# Mutant by mutant: a 72-residue minibinder against an AMIN-like domain

The target is an AMIN-like domain-containing (lipo)protein from unclassified Streptomyces, possibly one domain of a longer chain.

Target sequence: ECDGRPRRTACSFDRIVIDVKGKLPPTTVRRVKELRYDGSGKKVPLAGKHFLEIKFSPAAAHNNAGRNVYKGPRLIKLNLPKLKGFALTGDFEGVVTFGAAFDSKPSYTTKQLHRPERFVLDIAHRNTCRPSH

Starting minibinder: MTREQFLAKLRAVKESGEYLIIRIFEADEDDDEEEYDPEKTAEEFLAAKAKGKRMVIYLYSDREELAALLAQ

Predicted complex (target, then binder):
């Protein structure tokens, strides 16, 4: 795989797991040129050259978990191998959006898992390990 | 915050009526995409801290407030 020799573990990732109570809504991940907060439209102050938007976009009249359930910082600067920043960028009209920032183009995979409901985003440390995205 | 206080917060979030938990960490192919478990998550966080690896836990709930936790 990475070097062609047999290895017990060939690939590693920066992993983001989002666990929710109740049903995980439809989830999309897309590459975006910049991150902006939904409400204000202001640029999210994360450094980086590449960004992913993670959007949970339920169309159903599901619980409105209350606009103040998040009590920590909306933005974190990180020093993981690939992931350099993470932010809550939107929580508006039933759509919750996160942003991830990178210095190099991320290779990533996503999974939507159930029982219990969770979303997993893996960002490959080495480009040769995750060709899906 | 003591180990016991940390674990108590993780448990309280799990038992709340609403939650959203975000865990950010380094993983590999041998790691399962496991559900949030307070005891295991506390062990993983402390192990990451001991090894100087970064792990972030965000807890969102209607019962407990906890800011991002950095293992470094």
């Amino acid at each position: 795989e990475c070097d062609g020799r047999p290895r017990r573990t060939a690939c590693s990732f920066d992993r983001i797991v989002i666990d929710v109570k109740g049903k995980l809504p439809p989830t999309t991940v897309r590459r975006v040129k910049e991150l902006r907060y939904d409400g204000s439209g202001k640029k999210v102050p994360l450094a980086g050259k590449h960004f992913l938007e993670i959007k949970f976009s339920p169309a159903a009249a599901h619980n409105n978990a209350g606009r103040n359930v998040y009590k920590g910082p909306r933005l974190i600067k990180l020093n993981l191998p690939k992931l350099k920043g993470f932010a809550l960028t939107g929580d508006f009209e039933g759509v919750v959006t996160f942003g991830a920032a990178f210095d190099s183009k991320p290779s990533y995979t996503t999974k939507q898992l159930h029982r219990p409901e969770r979303f997993v985003l893996d960002i490959a440390h080495r480009n040769t390990c995750r060709p899906s995205h | 915050m003591t180990r016991e206080q940390f674990l108590a917060k993780l448990r309280a979030v799990k038992e709340s009526g609403e939650y959203l938990i975000i865990r950010i960490f380094e993983a590999d192919e041998d790691d399962d995409e496991e559900e949030y478990d307070p005891e295991k998550t506390a062990e993983e966080f402390l192990a990451a801290k001991a090894k100087g690896k970064r792990m972030v836990i965000y807890l969102y709930s209607d019962r407990e407030e906890l800011a991002a936790l950095l293992a470094q």

Every structure and every binding effect described here is a model's prediction, not something measured at the bench.

## The loop at 65 and the start of strand 3

Introducing E65P is predicted to leave binding to the target about where it was. Binder Glu65 sits in a loop at the edge of the interface, where it only grazes target Lys71. Proline at this position packs against target Gly72 instead. One marginal contact replaces another, which probably explains why so little changes. The starting design stays the running best.

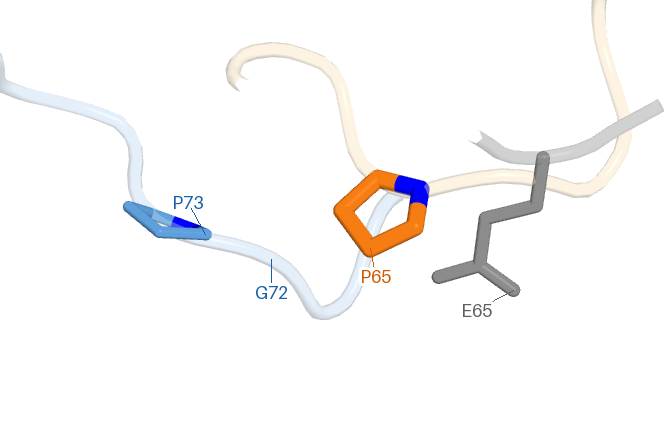
Close-up of E65P, with the old binder laid onto the new pose: old side chain gray, new one orange, target Gly72 and Pro73 blue. Throughout, dashed lines are the polar contacts of just the one model drawn; the text follows the consensus of the predictions, so the two can differ.

Tried L70R; binding to the target holds steady, per model. Leu70 is in the binder's third strand and has no lasting contact with the target. Arginine reaches further: it packs on target Ile76, and its side chain hydrogen-bonds to the backbone of target Lys77. Those contacts look useful on paper, yet the prediction barely moves. One possible reason is that bringing a positive charge close to a lysine offsets part of the gain. The mutation isn't carried forward.

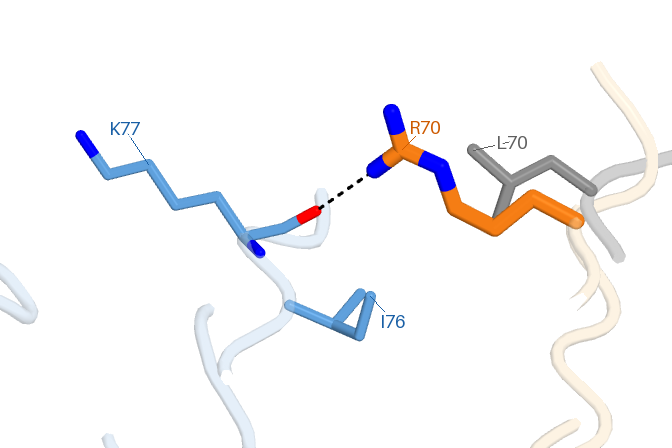
Close-up of L70R, with target Ile76 and Lys77 drawn.

## Strand 1, positions 23 to 28, and Tyr60 across from it

Binding of this binder to the target, given F25D/D28Y, drops sharply in the model. Both residues are in the binder's first strand, which pairs with a strand of the target. In the running best, Phe25 shares backbone hydrogen bonds with target Arg15 and packs on Arg15 and Val17, while Asp28 packs on target Ser12. For the double mutant, the model can't settle on a binding pose, so there are no new contacts to compare. Swapping a large aromatic for a small charged group beside Val17 is a plausible cause, but the pair can't be separated here. The running best is unchanged.

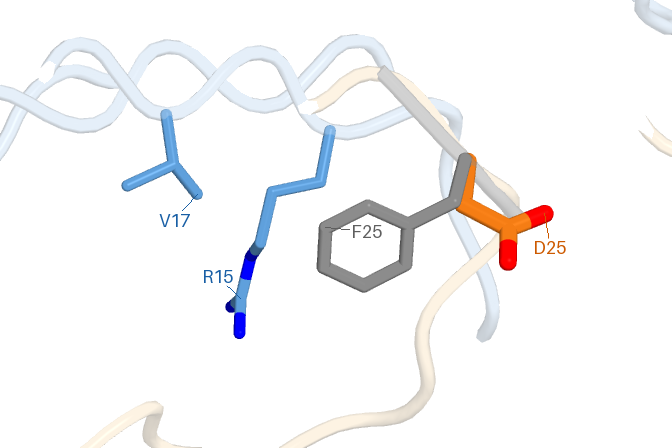
Close-up of F25D, with target Arg15 and Val17 drawn.

Introducing I24W/F25E is predicted to lower binding to the target by a large margin. Ile24 is the neighbor of Phe25 and packs on target Ile16, Leu78 and Phe86, a thoroughly greasy patch. The mutant puts a much bulkier side chain there and, next door, a negative charge in place of the aromatic ring. Again the model finds no pose it trusts. Tryptophan is at least hydrophobic, so size could be its problem, but the glutamate may be doing the damage just as easily. The starting design remains the one to beat.

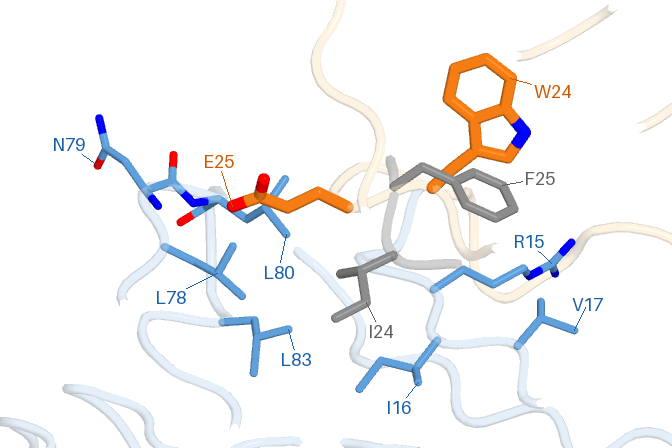
Close-up of I24W/F25E, with the variant laid onto the earlier design's pose and target Arg15, Ile16, Val17, Leu78, Asn79, Leu80 and Leu83 drawn.

Tried I24E; binding to the target drops steeply, per model. This one is cleaner, because only position 24 changes. The old isoleucine fills space among target Ile16, Leu78 and Phe86; the glutamate leaves the model without a reliable pose. The likely reason is simple: a charged side chain is a poor match for three hydrophobic neighbors that offer it nothing to pair with. The mutation is dropped.

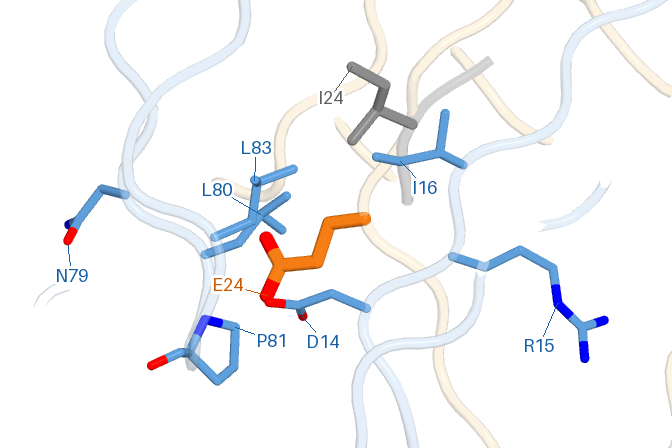
Close-up of I24E, with the variant laid onto the earlier design's pose and target Asp14, Arg15, Ile16, Asn79, Leu80, Pro81 and Leu83 drawn.

Binding of this binder to the target, given Y60I/E65A, is expected to drop, though not as drastically as in the last few mutants. Tyr60 is in the binder's second strand and packs on target Tyr70; Glu65 makes only its glancing contact with target Lys71. After the change, neither position holds a steady contact with the target. Losing the packing between two aromatic residues is the more visible difference, but the two mutations arrive together, so that stays a suspicion. The running best doesn't change.

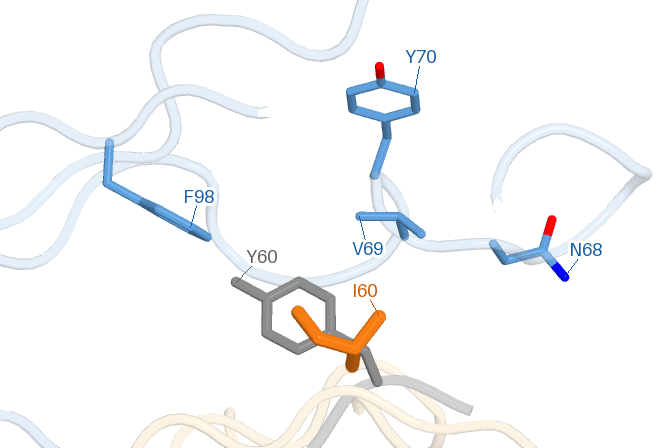
Close-up of Y60I, with target Asn68, Val69, Tyr70 and Phe98 drawn.

Introducing I24K is predicted to lower binding to the target severely. It's the same spot as in I24E, with the opposite charge. Isoleucine's packing on target Ile16, Leu78 and Phe86 is replaced by a lysine for which the model again offers no dependable pose. Since either sign of charge fails here, the trouble is probably charge in a hydrophobic patch as such, not a clash with one particular target residue. Ile24 stays.

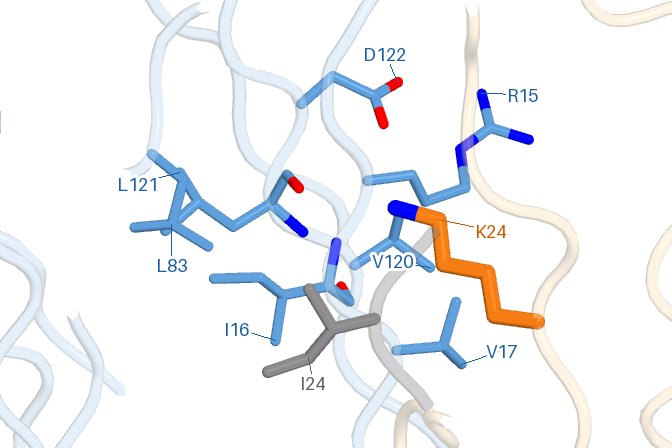
Close-up of I24K, with the variant laid onto the earlier design's pose and target Arg15, Ile16, Val17, Leu83, Val120, Leu121 and Asp122 drawn.

Tried R23A/D28A; binding to the target drops heavily, per model. Binder Arg23 does three things in the running best: it shares backbone hydrogen bonds with target Val17, packs on that valine, and forms a salt bridge with target Asp19. Alanine keeps only the backbone pairing. At position 28, the packing on target Ser12 thins to light touches. Further along, binder Asp32 loses its backbone hydrogen bond to target Arg15, and Glu35 loses its packing on target Pro116. The missing salt bridge is an obvious candidate, but D28A may contribute as well. This mutant is set aside.

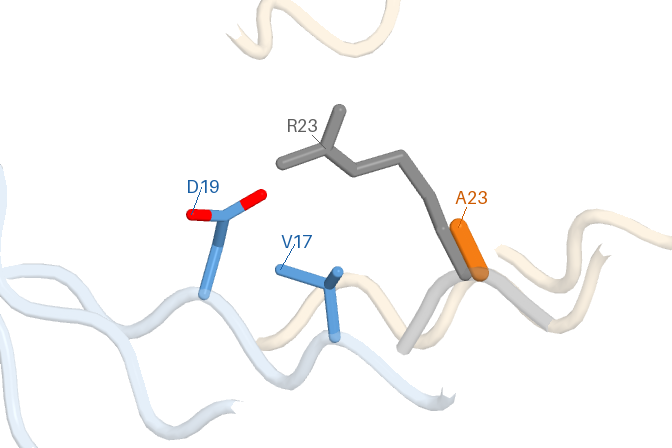
Close-up of R23A, with target Val17 and Asp19 drawn.

## The loop at 35 and the start of strand 2

Binding of this binder to the target, given E35G/V56Y, rises in the model, and this mutant becomes the running best. Val56, in the second strand, only brushes target Ile76 and Leu78. Tyrosine there packs on target Leu78 and Leu80, and its side chain hydrogen-bonds to the backbone of target Asn79. At the other site, glycine gives up glutamate's packing on target Pro116, and binder Glu33 lets go of target Leu113. The new contacts all come from Tyr56, whose ring can pack on leucines while its hydroxyl satisfies a polar backbone. That makes it the likelier source of the gain, though E35G isn't tested alone. Both mutations are carried forward.

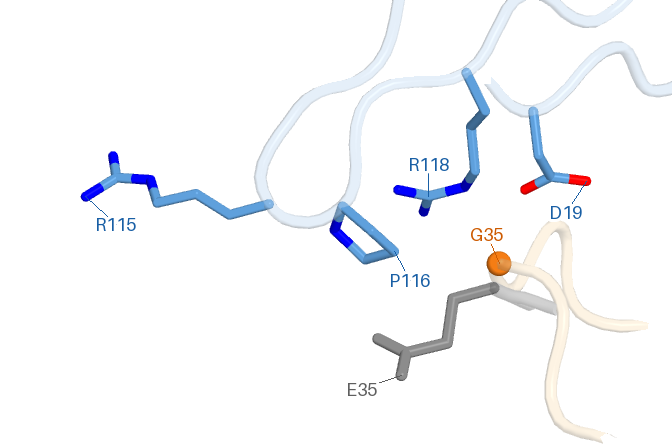
Close-up of E35G, with target Asp19, Arg115, Pro116 and Arg118 drawn.

## Strand 1, positions 20 to 23

Introducing L20F/I21V is predicted to lower binding to the target. In the new running best, Leu20 packs on target Ile18, Val20 and Phe98. Phenylalanine keeps the first two, loses Phe98, and picks up Phe56 and Val96. Position 21 keeps its backbone pairing with target Asp19 as valine. On a simple count of neighbors this shouldn't be worse, so the contacts don't explain the drop. The E35G/V56Y design stays in front.

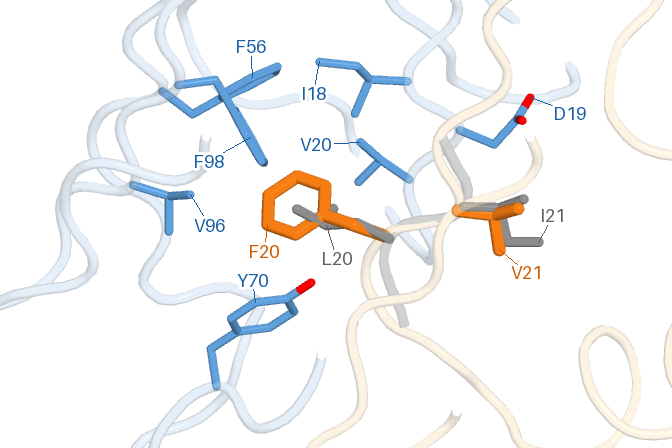
Close-up of L20F/I21V, with target Ile18, Asp19, Val20, Phe56, Tyr70, Val96 and Phe98 drawn.

Tried I22Y/R23I; binding to the target falls a long way, per model. Tyr22 packs on the same three target residues as Ile22 did: Ile18, Phe86 and Phe98. The visible loss is at 23, where isoleucine keeps the backbone pairing with target Val17 but not the side-chain packing on it, nor the salt bridge with target Asp19. An aspartate left without its positive partner is a reasonable explanation, with the caveat that the tyrosine could carry a cost the contacts don't show. Neither mutation is kept.

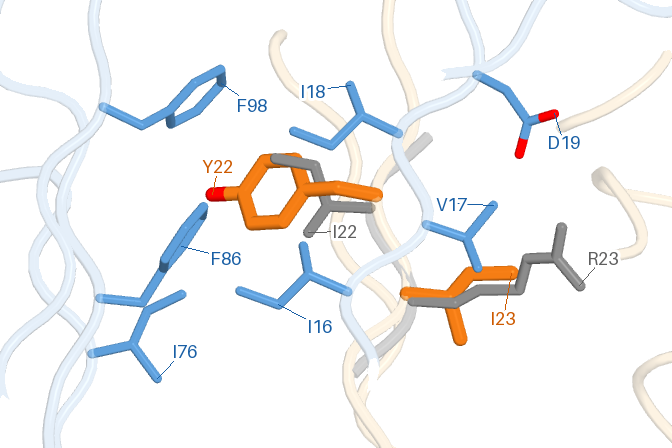
Close-up of I22Y/R23I, with target Ile16, Val17, Ile18, Asp19, Ile76, Phe86 and Phe98 drawn.

## The end of strand 2 and the loop after it

Binding of this binder to the target, given Y60I/S61V, is predicted to go down. This time Ile60 does find contacts, packing on target Tyr70 as the tyrosine did and also on Phe98. Ser61 touches target Val69, Tyr70 and Lys71 only lightly, and Val61 does much the same with the first two. So lost packing can't be the whole story at position 60. Tyrosine's polar hydroxyl may matter too, but S61V clouds the picture. The running best holds.

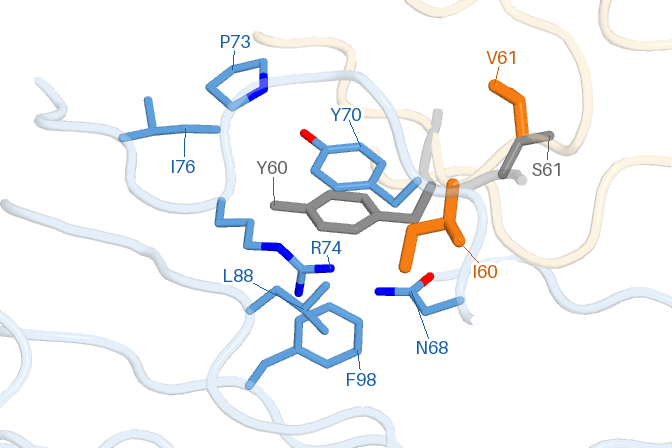
Close-up of Y60I/S61V, with target Asn68, Tyr70, Pro73, Arg74, Ile76, Leu88 and Phe98 drawn.

Introducing D62Q is predicted to leave binding to the target essentially unchanged. Asp62 is in the loop after the second strand, lightly touching target Asn68, Val69 and Lys71. Glutamine has no steady contact at all. A negative charge near a lysine sounds helpful, but at such a loose contact it apparently counts for little. Asp62 stays by default.

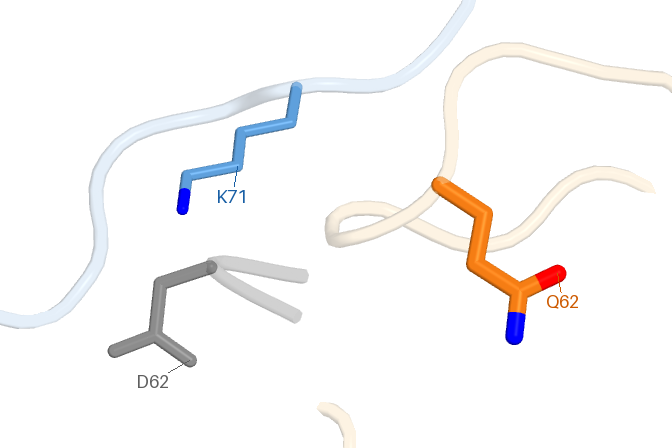
Close-up of D62Q, with the old binder laid onto the new pose and target Lys71 drawn.

## The acidic loop at 34

Tried E34D; binding to the target holds steady, per model. Glu34 sits in the loop after strand 1 and only skims target Arg118. Aspartate, one carbon shorter with the same charge, does the same. Elsewhere, binder Glu29 loses its packing on target Ala10, and Tyr60 loses its packing on target Tyr70, without a matching fall in the prediction. The running best carries on as it is.

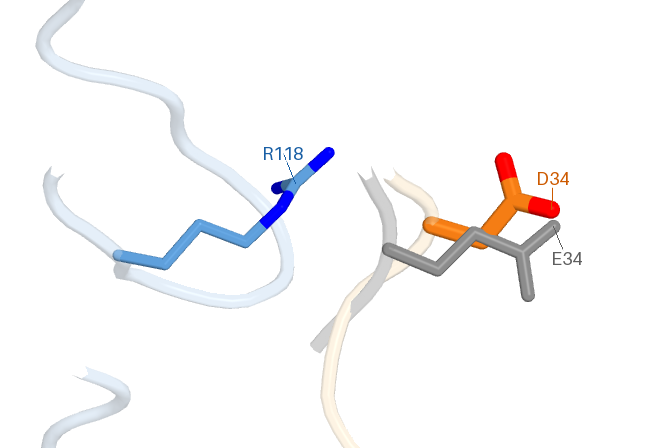
Close-up of E34D, with target Arg118 drawn.

Binding of this binder to the target, given E34Q, also stays level in the model. Glutamine is nearly the same size as glutamate but has no charge. It still skims target Arg118, and now target Val17 too. If the negative charge at 34 were doing real work against that arginine, removing it should probably show. The mutation isn't adopted.

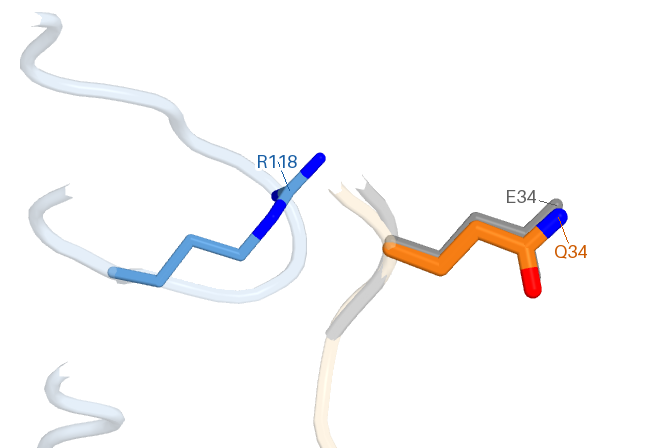
Close-up of E34Q, with target Arg118 drawn.

## Arg23 on its own

Introducing R23Y is predicted to lower binding to the target dramatically. Tyrosine keeps both the backbone pairing with target Val17 and the packing on it. What goes is the salt bridge with target Asp19. Binder Lys14 forms one with that aspartate instead, Tyr19 packs on it, and binder Glu44 pairs with target Arg15. Meanwhile Asp28 loses target Ser12, and Tyr36 loses both its backbone hydrogen bond to Asp19 and its packing there. Since nothing else is mutated, this points to arginine's positive charge at 23 as the part that matters. Arg23 remains.

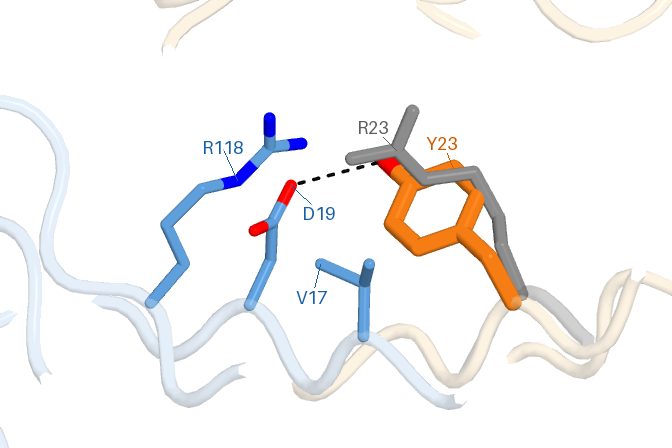
Close-up of R23Y, with target Val17, Asp19 and Arg118 drawn.

## Positions 66, 25 and 64

Tried L66N; binding to the target rises, per model, and the mutant takes over as the running best. Oddly, neither the leucine nor the asparagine touches the target. The changes appear elsewhere: binder Ser16 gains a backbone hydrogen bond to target Lys21, Glu18 packs on target Val69 and Tyr70, and Leu20 loses its packing on target Ile18. How a loop residue with no contacts would bring that about isn't something the contacts explain. L66N joins E35G and V56Y in the design.

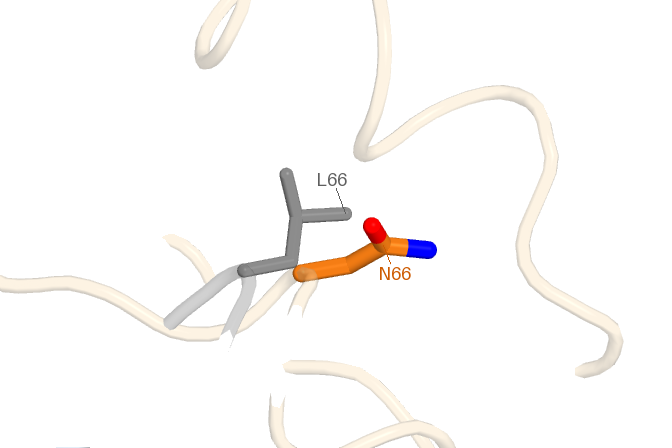
Close-up of L66N, with no target residue close enough to be drawn.

Binding of this binder to the target, given F25Y/E64L, drops very substantially in the model. Tyr25 keeps everything Phe25 had: the backbone pairing with target Arg15 and the packing on Arg15 and Val17. Leu64, however, loses glutamate's packing on target Lys71, an oppositely charged neighbor. Around them, binder Gly17 loses its backbone hydrogen bond to target Lys21, Glu18 loses Tyr70, and Leu20 loses Val20, while Tyr19, Asp31 and Glu33 gain contacts. The lost charge match at 64 could contribute, but so large a fall isn't accounted for, and the added hydroxyl at 25 can't be cleared. The L66N design stays ahead.

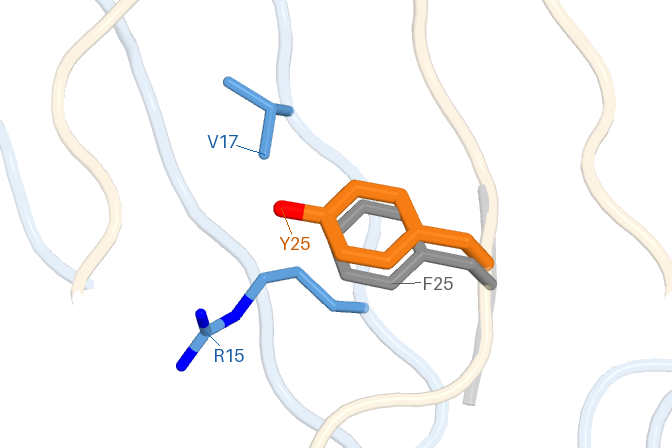
Close-up of F25Y, with target Arg15 and Val17 drawn.

## Position 34 with an aromatic

Introducing E34F is predicted to leave binding to the target at the same level. Glu34 grazes target Pro116 and Arg118; phenylalanine grazes only the arginine. Next door, binder Glu33 trades its salt bridge with target Arg118 for one with target Lys111 and loses its packing on target Val17. That keeps an acid paired with a base, which may be why the prediction doesn't shift. The mutation is left out.

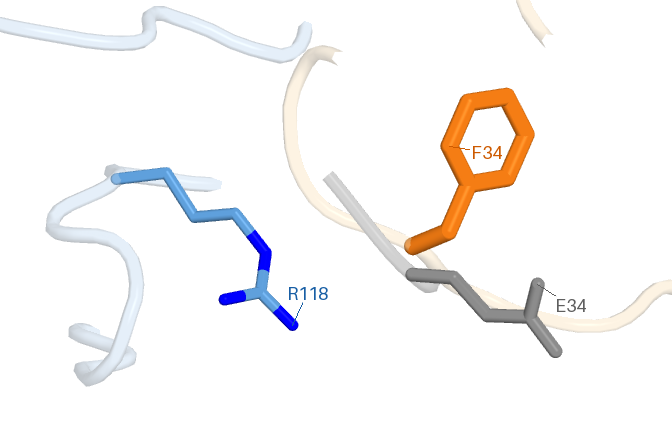
Close-up of E34F, with target Arg118 drawn.

## The whole interface

The overall best is therefore the starting design plus E35G, V56Y and L66N, and its predicted binding is far better than the start's.

Final sequence: MTREQFLAKLRAVKESGEYLIIRIFEADEDDDEEGYDPEKTAEEFLAAKAKGKRMYIYLYSDREENAALLAQ

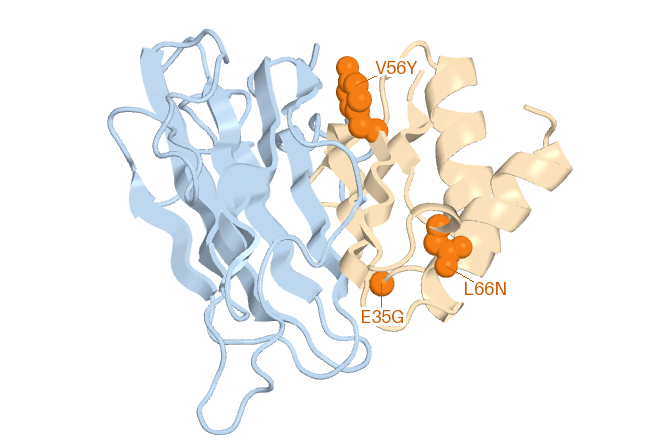
The whole final complex, with the target pale blue, the binder pale orange, and the side chains that differ from the start shown as orange spheres.

## What this target wants from a binder

The predictions favor a binder whose first strand pairs with the target strand running from Phe13 to Asp19, with side chains suited to what lies beside it. Position 24 needs an uncharged, hydrophobic side chain for target Ile16, Leu78 and Phe86; glutamate and lysine each fail there alone, and tryptophan fails alongside F25E. Position 23 wants arginine, facing target Asp19. Alanine, isoleucine and tyrosine all do far worse, and the tyrosine result stands on its own.

Phenylalanine looks like the safe choice at 25, since mutants with aspartate, glutamate or tyrosine all fall hard, though each carries a second mutation. Leucine at 20 and isoleucine at 21 and 22 are also best left alone, with the same reservation.

On the second strand, tyrosine suits position 56, where it meets target Leu78, Leu80 and the backbone of Asn79, though its gain came together with E35G. Tyrosine also seems preferable to isoleucine at 60, but both tests there are double mutants.

The edges are more forgiving. Position 34 accepts acidic, neutral and aromatic side chains alike, and the single changes tried at 62, 65 and 70 make little difference. Asparagine at 66 is favored for reasons the contacts don't reveal, a reminder that a residue needn't touch the target to matter. Above all, avoid putting charge into the greasy patch around 24 or taking the positive charge away from 23.